Our target is the nucleotide exchange factor GrpE from Actinomycetota, possibly just one domain of it: MAVDKNNALEEEIKLELANSQEIKDYAEKVKTMDKGALEAELARLDDALEDAEDEMKQMIRQTGVHVYAVQIEASRDEFEREKARISEKKRLVNEAL

Our starting binder is a nanobody of 125 residues: QVQLVESGGGVVQTGDSLMLSCTVSGHDFSPKAMGWFRQTPRKQREFVAAIIDDEGSTIYGNSVKGRFTVSRDNAKNMVYLRMNSLKPEDTAVYFCAVSRFLLPNVENPKLYYYWGQGTQVTVSS

Structure prediction before any mutation:
Amino acid sequence: MAVDKNNALEEEIKLELANSQEIKDYAEKVKTMDKGALEAELARLDDALEDAEDEMKQMIRQTGVHVYAVQIEASRDEFEREKARISEKKRLVNEAL
Amino acid sequence: QVQLVESGGGVVQTGDSLMLSCTVSGHDFSPKAMGWFRQTPRKQREFVAAIIDDEGSTIYGNSVKGRFTVSRDNAKNMVYLRMNSLKPEDTAVYFCAVSRFLLPNVENPKLYYYWGQGTQVTVSS
Repeated sequence: MAVDKNNALEEEIKLELANSQEIKDYAEKVKTMDKGALEAELARLDDALEDAEDEMKQMIRQTGVHVYAVQIEASRDEFEREKARISEKKRLVNEAL
Repeated sequence: QVQLVESGGGVVQTGDSLMLSCTVSGHDFSPKAMGWFRQTPRKQREFVAAIIDDEGSTIYGNSVKGRFTVSRDNAKNMVYLRMNSLKPEDTAVYFCAVSRFLLPNVENPKLYYYWGQGTQVTVSS
């Protein structure tokens, strides 16, 4: 069922973020940023999320497939990973403000 | 935020080689699919070549296979198209395109979200 797959993906993503060198490096970088830089970074992350959402919408529209189609499953999973990565970066930036 | 800029186009002779470059700019942007397309006034965009980040796999259109090579430099966030043995039929505006996602069909231009403005390649007889 779709709910069981979503829960499994969410747990996989949590583990990936916890072990991500990219996120660890980002957390250290954020500690060196002043308030102006942090506010600018937050705005950049909001824009990045909007772009990712628009890109996914375009792919679904242009393929002409159903949102749960197996043909775009890898793309949907990557989109969920990207959303989670951006959300974690926003959490780190907000924590430093 | 994400911008693509092609360079390296020009006017060359039949049989010449030419290398196109595409610079992908944007903070923390690492595309999963990078494609080259070309367009002439008479036709829809034609797939030329693509490279997929996770595997390094390359795919070529039949009309360029064996003559063109696509490659990338992740450190510089650049994509290249080396074109050898150019023919007048290769005359076109060449576009690079990228997607942050693995695409179900890398040959379909409609699936790419980010596009450059194109660079003209003209091959004289």

The site is mostly helical and rich in acidic residues, including the target's Asp54, Glu55, Glu78 and Glu82, with Met56, Met59 and Phe79 providing nonpolar surface. The nanobody lays its CDR3 loop across this face, while CDR1 reaches the target's Arg44. Numbering runs sequentially along each chain, without an antibody scheme. All the structures and outcomes here are computed, and none has been checked by experiment.

We begin with R100Y in CDR3, which is predicted to impair binding severely. The binder's Arg100 forms salt bridges with target Glu55 and Glu82, whereas the tyrosine variant has no reliable placement. A neutral ring is probably a poor substitute between two carboxylates.

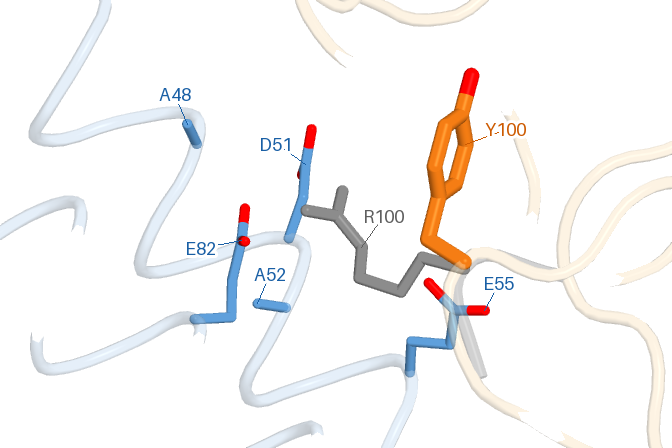
R100Y laid onto the earlier pose, with the old side chain gray, the new one orange and target residues, including Glu55 and Glu82, blue. Here and below, any dashes link polar atoms that lie close in one sampled model; some don't hold up in repeat predictions, and the text doesn't count them.

Next door, F101Y comes out ahead in the prediction. The ring still rests against target Glu55, Met56, Glu78 and Phe79, and now also meets Ser75 and hydrogen-bonds to the backbone of Ala52. The hydroxyl seems to add a polar anchor without sacrificing packing. This becomes the working design, our reference for comparison.

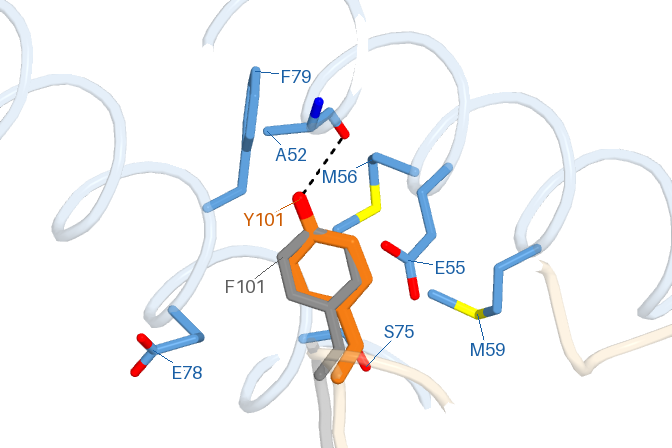
F101Y among target Ala52, Glu55, Met56, Ser75, Glu78 and Phe79.

With Y113R, predicted binding is essentially unchanged. The tyrosine lies against target Asp54, Glu55 and Gln58; arginine gives up Gln58 but forms salt bridges with Asp51 and Asp54. Binder Arg100 and Tyr114 also reach target Asp51. These additions bring no clear benefit, so the tyrosine stays.

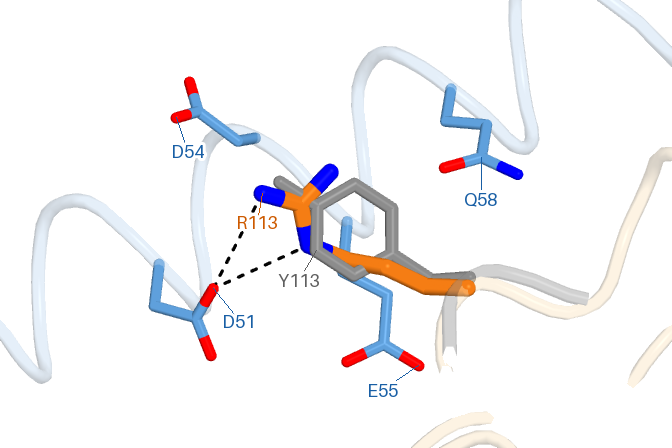
Y113R beside target Asp51, Asp54, Glu55 and Gln58.

The R100K variant is expected to be a weaker binder. Lysine keeps the salt bridge to target Glu82 and the backbone hydrogen bond to Glu55, but loses the Glu55 salt bridge and the packing against Ala52 and Glu55. Charge alone appears insufficient: arginine's broad guanidinium group can engage both acids.

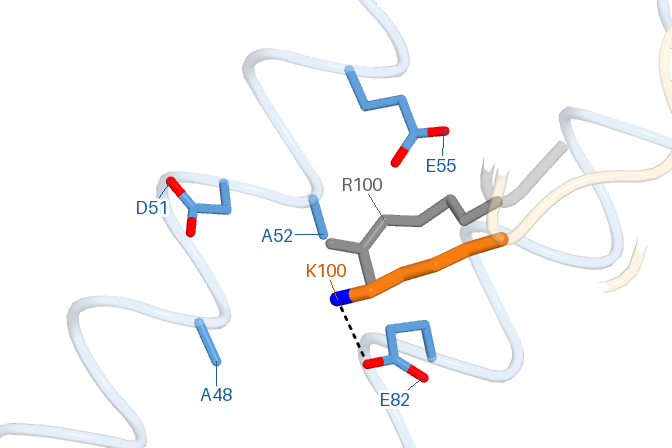
R100K with target Ala52, Glu55 and Glu82.

For L103Y, the predicted effect is strongly negative. Leucine sits against target Met59, and with tyrosine the complex cannot be modelled confidently. A larger, more polar ring may not fit this nonpolar contact.

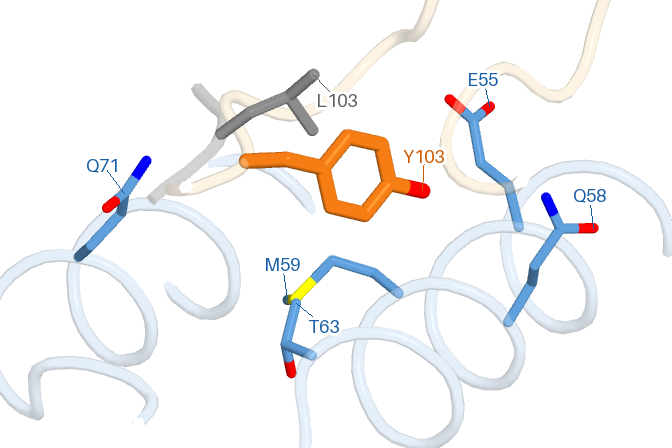
L103Y near target Gln58, Met59 and Thr63.

S99N comes out far behind in the prediction. Serine hydrogen-bonds to target Glu55, while asparagine makes no lasting contact. Binder Tyr114 picks up a hydrogen bond to that glutamate, but this apparently cannot replace a short, well-placed hydroxyl.

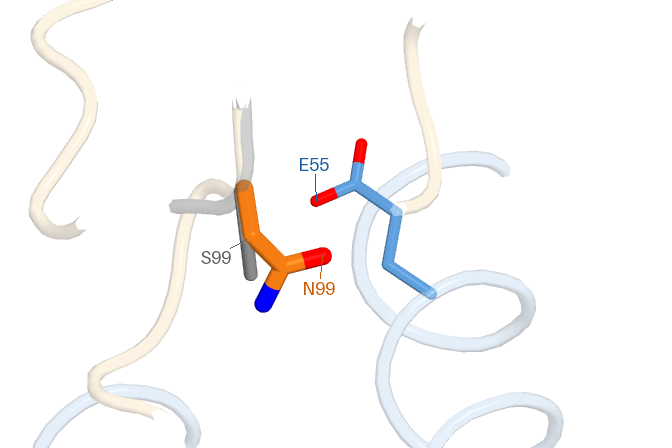
S99N beside target Glu55.

In CDR1, K32Y greatly reduces predicted binding. The lysine lies against target Glu78, and the variant finds no convincing arrangement. Losing a positive charge beside an acidic surface could be responsible, as could the ring's bulk.

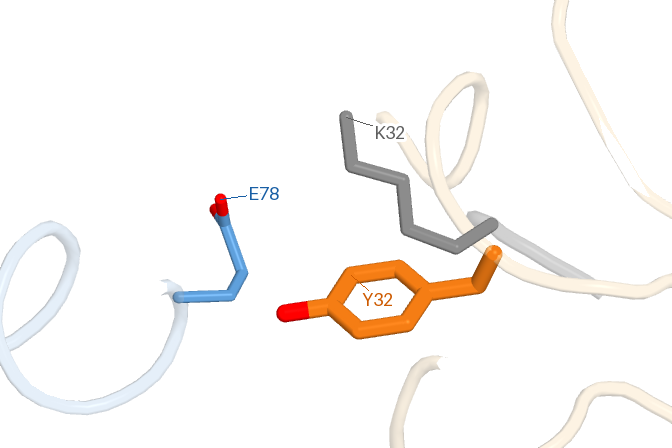
K32Y laid onto the earlier pose, beside target Glu78.

Back in CDR3, L102T is predicted to improve binding. In the working design, leucine hydrogen-bonds through its backbone to target Ser75. Threonine keeps that bond and engages target Glu78 through both backbone and side chain, while binder Tyr101 gains contact with target Met59. A small hydroxyl donor plausibly suits the nearby carboxylate, and we carry it forward.

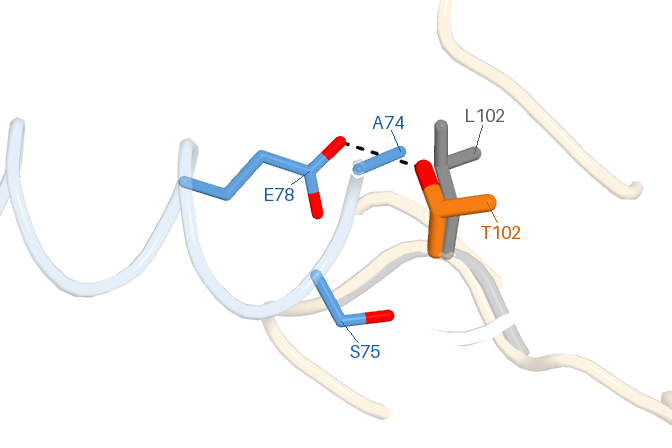
L102T with target Ala74, Ser75 and Glu78.

The R100T variant is expected to be a much weaker binder. No dependable pose emerges. Threonine is short and uncharged, so it presumably cannot stand in for the salt bridges to target Glu55 and Glu82.

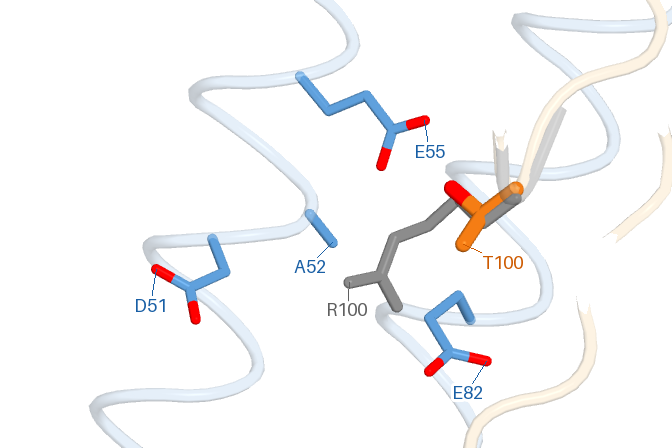
R100T laid onto the earlier pose, near target Glu55 and Glu82.

Y112H has a large negative predicted effect. This position loses its backbone hydrogen bond to target Gln58, and the disruption spreads: binder Ser99 and Arg100 lose hydrogen bonds to target Glu55, and binder Leu103 leaves target Met59. Since the tyrosine touches the target only through its backbone, its ring may be supporting the loop's shape.

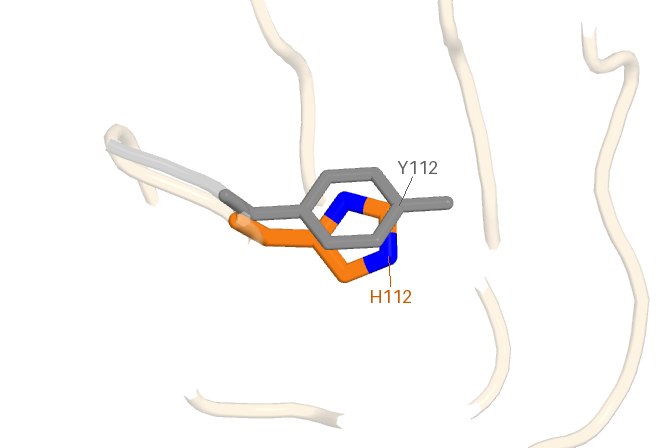
Y112H, with no target residue close enough to draw.

H27E leaves predicted binding about where it was. Histidine's contact with target Arg44 gives way to a salt bridge with target Lys29, and binder Tyr101 loses touch with target Met59. The exchange looks even, and we keep histidine.

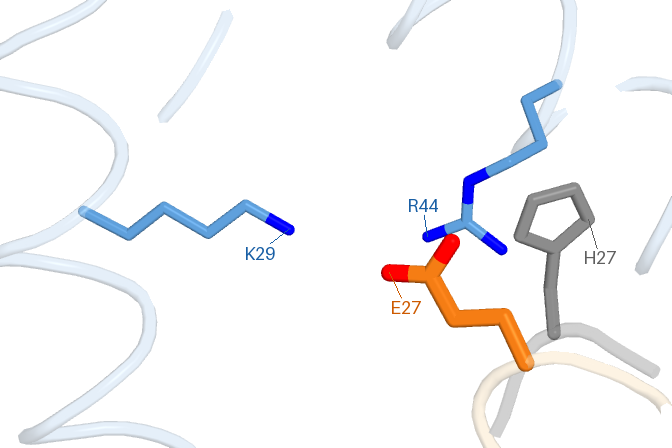
H27E with target Lys29 and Arg44.

S99G is predicted to impair binding heavily. Without a side chain, the hydrogen bond to target Glu55 disappears. The pose also shifts, separating binder Leu103 and Pro104 from target Met59 and breaking binder Lys110's backbone bond to target Gln58. Glycine's flexibility may compound the missing anchor.

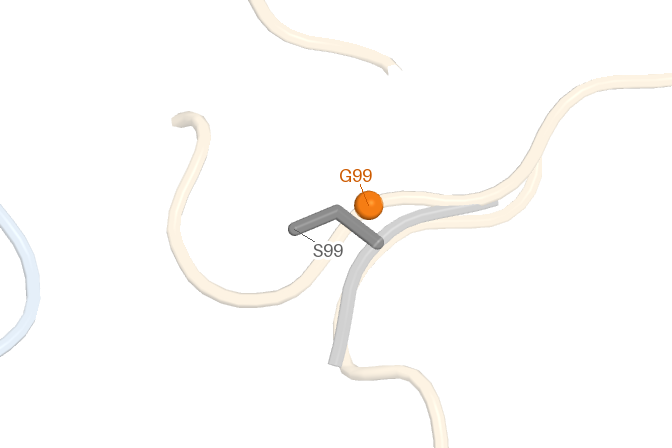
S99G, with the old binder laid onto the new pose and no target residue close enough to draw.

At the same position, S99F comes out behind in the prediction. The ring trades the hydrogen bond for packing against target Glu55 and Met59, while binder Tyr101 and Leu103 both lose that methionine. Retaining some contact may explain why the penalty is smaller than with asparagine or glycine.

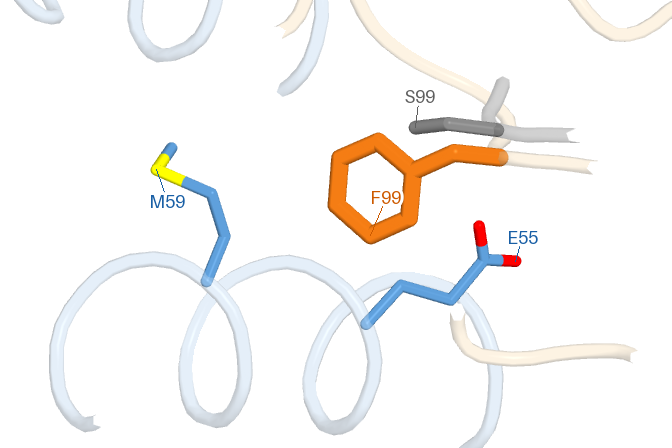
S99F beside target Glu55 and Met59.

For H27K, the predicted effect is roughly neutral. Lysine rests against target Arg44 as histidine does, despite their like charges. Binder Arg100 meanwhile swaps its salt bridge with target Glu82 for a hydrogen bond to the backbone of target Asp51. The working design stays as it is.

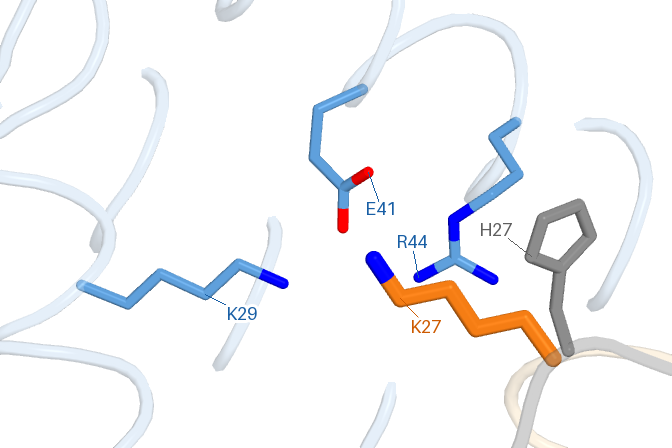
H27K near target Lys29, Glu41 and Arg44.

The A33V variant, also in CDR1, is expected to be a stronger binder. Neither residue touches the target consistently, and binder Tyr101 and Pro104 lose contact with target Met59, so the contacts do not explain the gain. Valine might improve packing within the nanobody. It joins the working design.

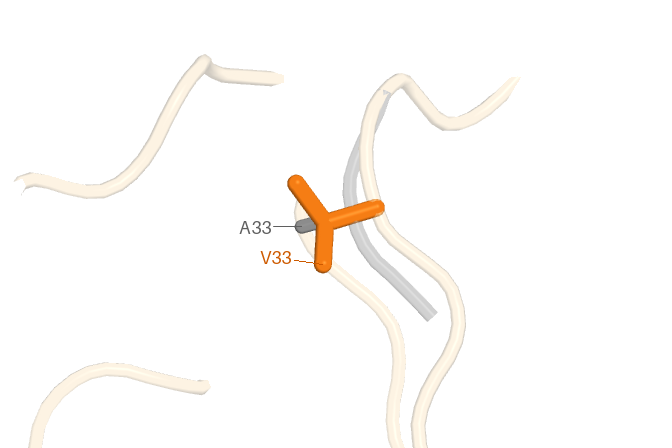
A33V, with no target residue near enough to show.

On this background, Y113R comes out about level in the prediction. Arginine preserves tyrosine's packing against target Asp54, Glu55 and Gln58, adding a salt bridge to Asp54 and a hydrogen bond to Gln58. In both backgrounds, the cost of stripping water from charged groups may offset the new bonds. We retain tyrosine.

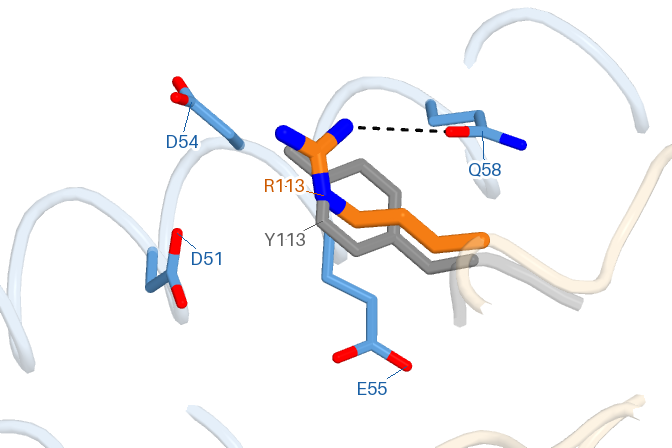
Y113R with target Asp51, Asp54, Glu55 and Gln58.

With Y114H, predicted binding is effectively unchanged. Packing against target Glu55 becomes a hydrogen bond, and binder Arg100 gains a salt bridge to target Asp51. Either ring seems acceptable, and the replacement is not carried forward.

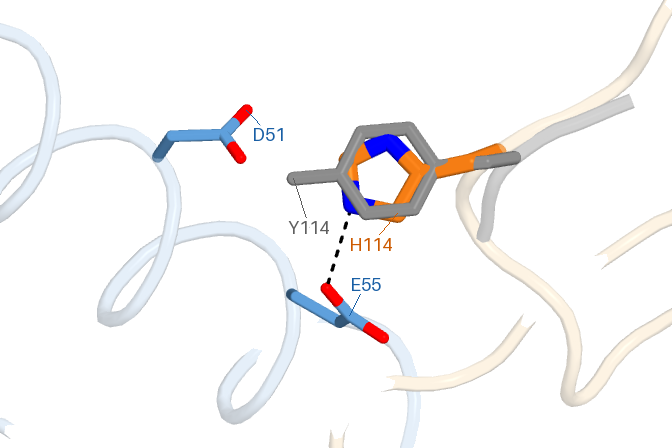
Y114H beside target Asp51 and Glu55.

H27W makes little difference to predicted binding and is not kept. Tryptophan loses the contact with target Arg44 and establishes no other, suggesting that this position contributes little.

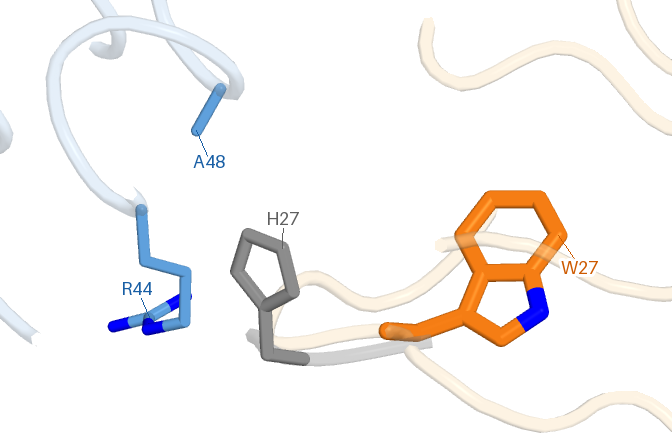
H27W near target Arg44 and Ala48.

Y101M sharply reduces predicted binding. Methionine touches target Met56, Met59, Ser75 and Phe79, but lacks tyrosine's hydrogen bond to Ala52 and its packing against Glu55 and Glu78. A flexible, nonpolar chain apparently cannot do the work of the aromatic ring.

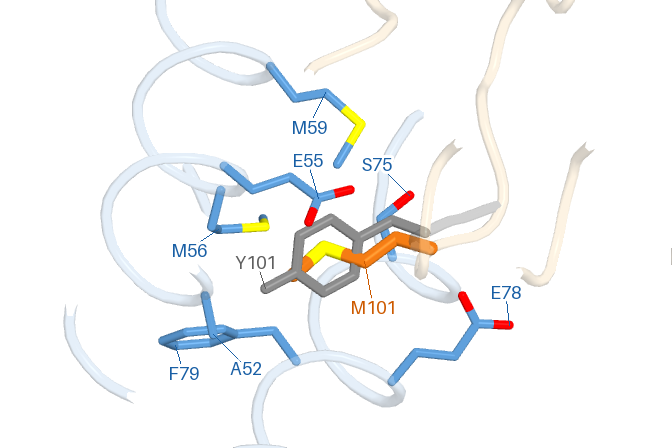
Y101M among target Ala52, Glu55, Met56, Met59, Glu78 and Phe79.

The best design overall therefore combines A33V, F101Y and L102T: QVQLVESGGGVVQTGDSLMLSCTVSGHDFSPKVMGWFRQTPRKQREFVAAIIDDEGSTIYGNSVKGRFTVSRDNAKNMVYLRMNSLKPEDTAVYFCAVSRYTLPNVENPKLYYYWGQGTQVTVSS

It comes out far ahead of the starting nanobody in the prediction, although confidence in its modelled interface is only moderate.

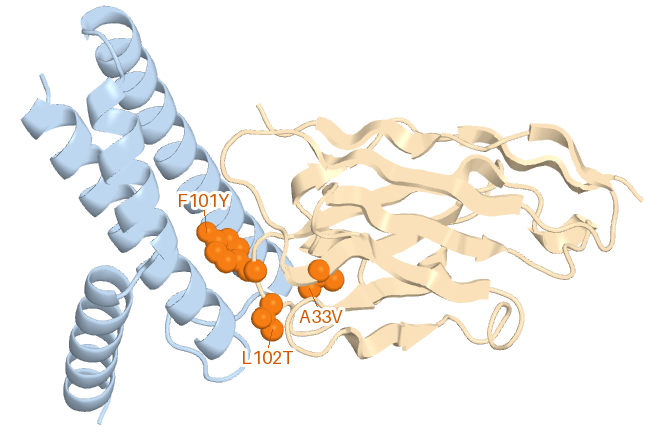
The final complex, with the target pale blue, the binder pale orange and the A33V, F101Y and L102T side chains as orange spheres.

So what does this target want? The predictions favor a CDR3 that combines well-placed polar groups with aromatic packing. Binder Ser99 offers a small hydroxyl to target Glu55, and binder Arg100 spans target Glu55 and Glu82. Binder Tyr101 covers target Met56 and Phe79 while bonding to the Ala52 backbone, and binder Thr102 offers a hydroxyl to target Glu78. Around this core, the favored binder residues are aliphatic Leu103, positively charged Lys32, and Tyr112 and Val33, whose side chains may act indirectly.

The predictions argue against replacing the binder's Ser99 or Arg100, even conservatively, removing the ring at 101, placing tyrosine at 32 or 103, or placing histidine at 112. Binder positions 27, 113 and 114 tolerate the replacements tried, but extra salt bridges or hydrogen bonds there bring no clear predicted gain.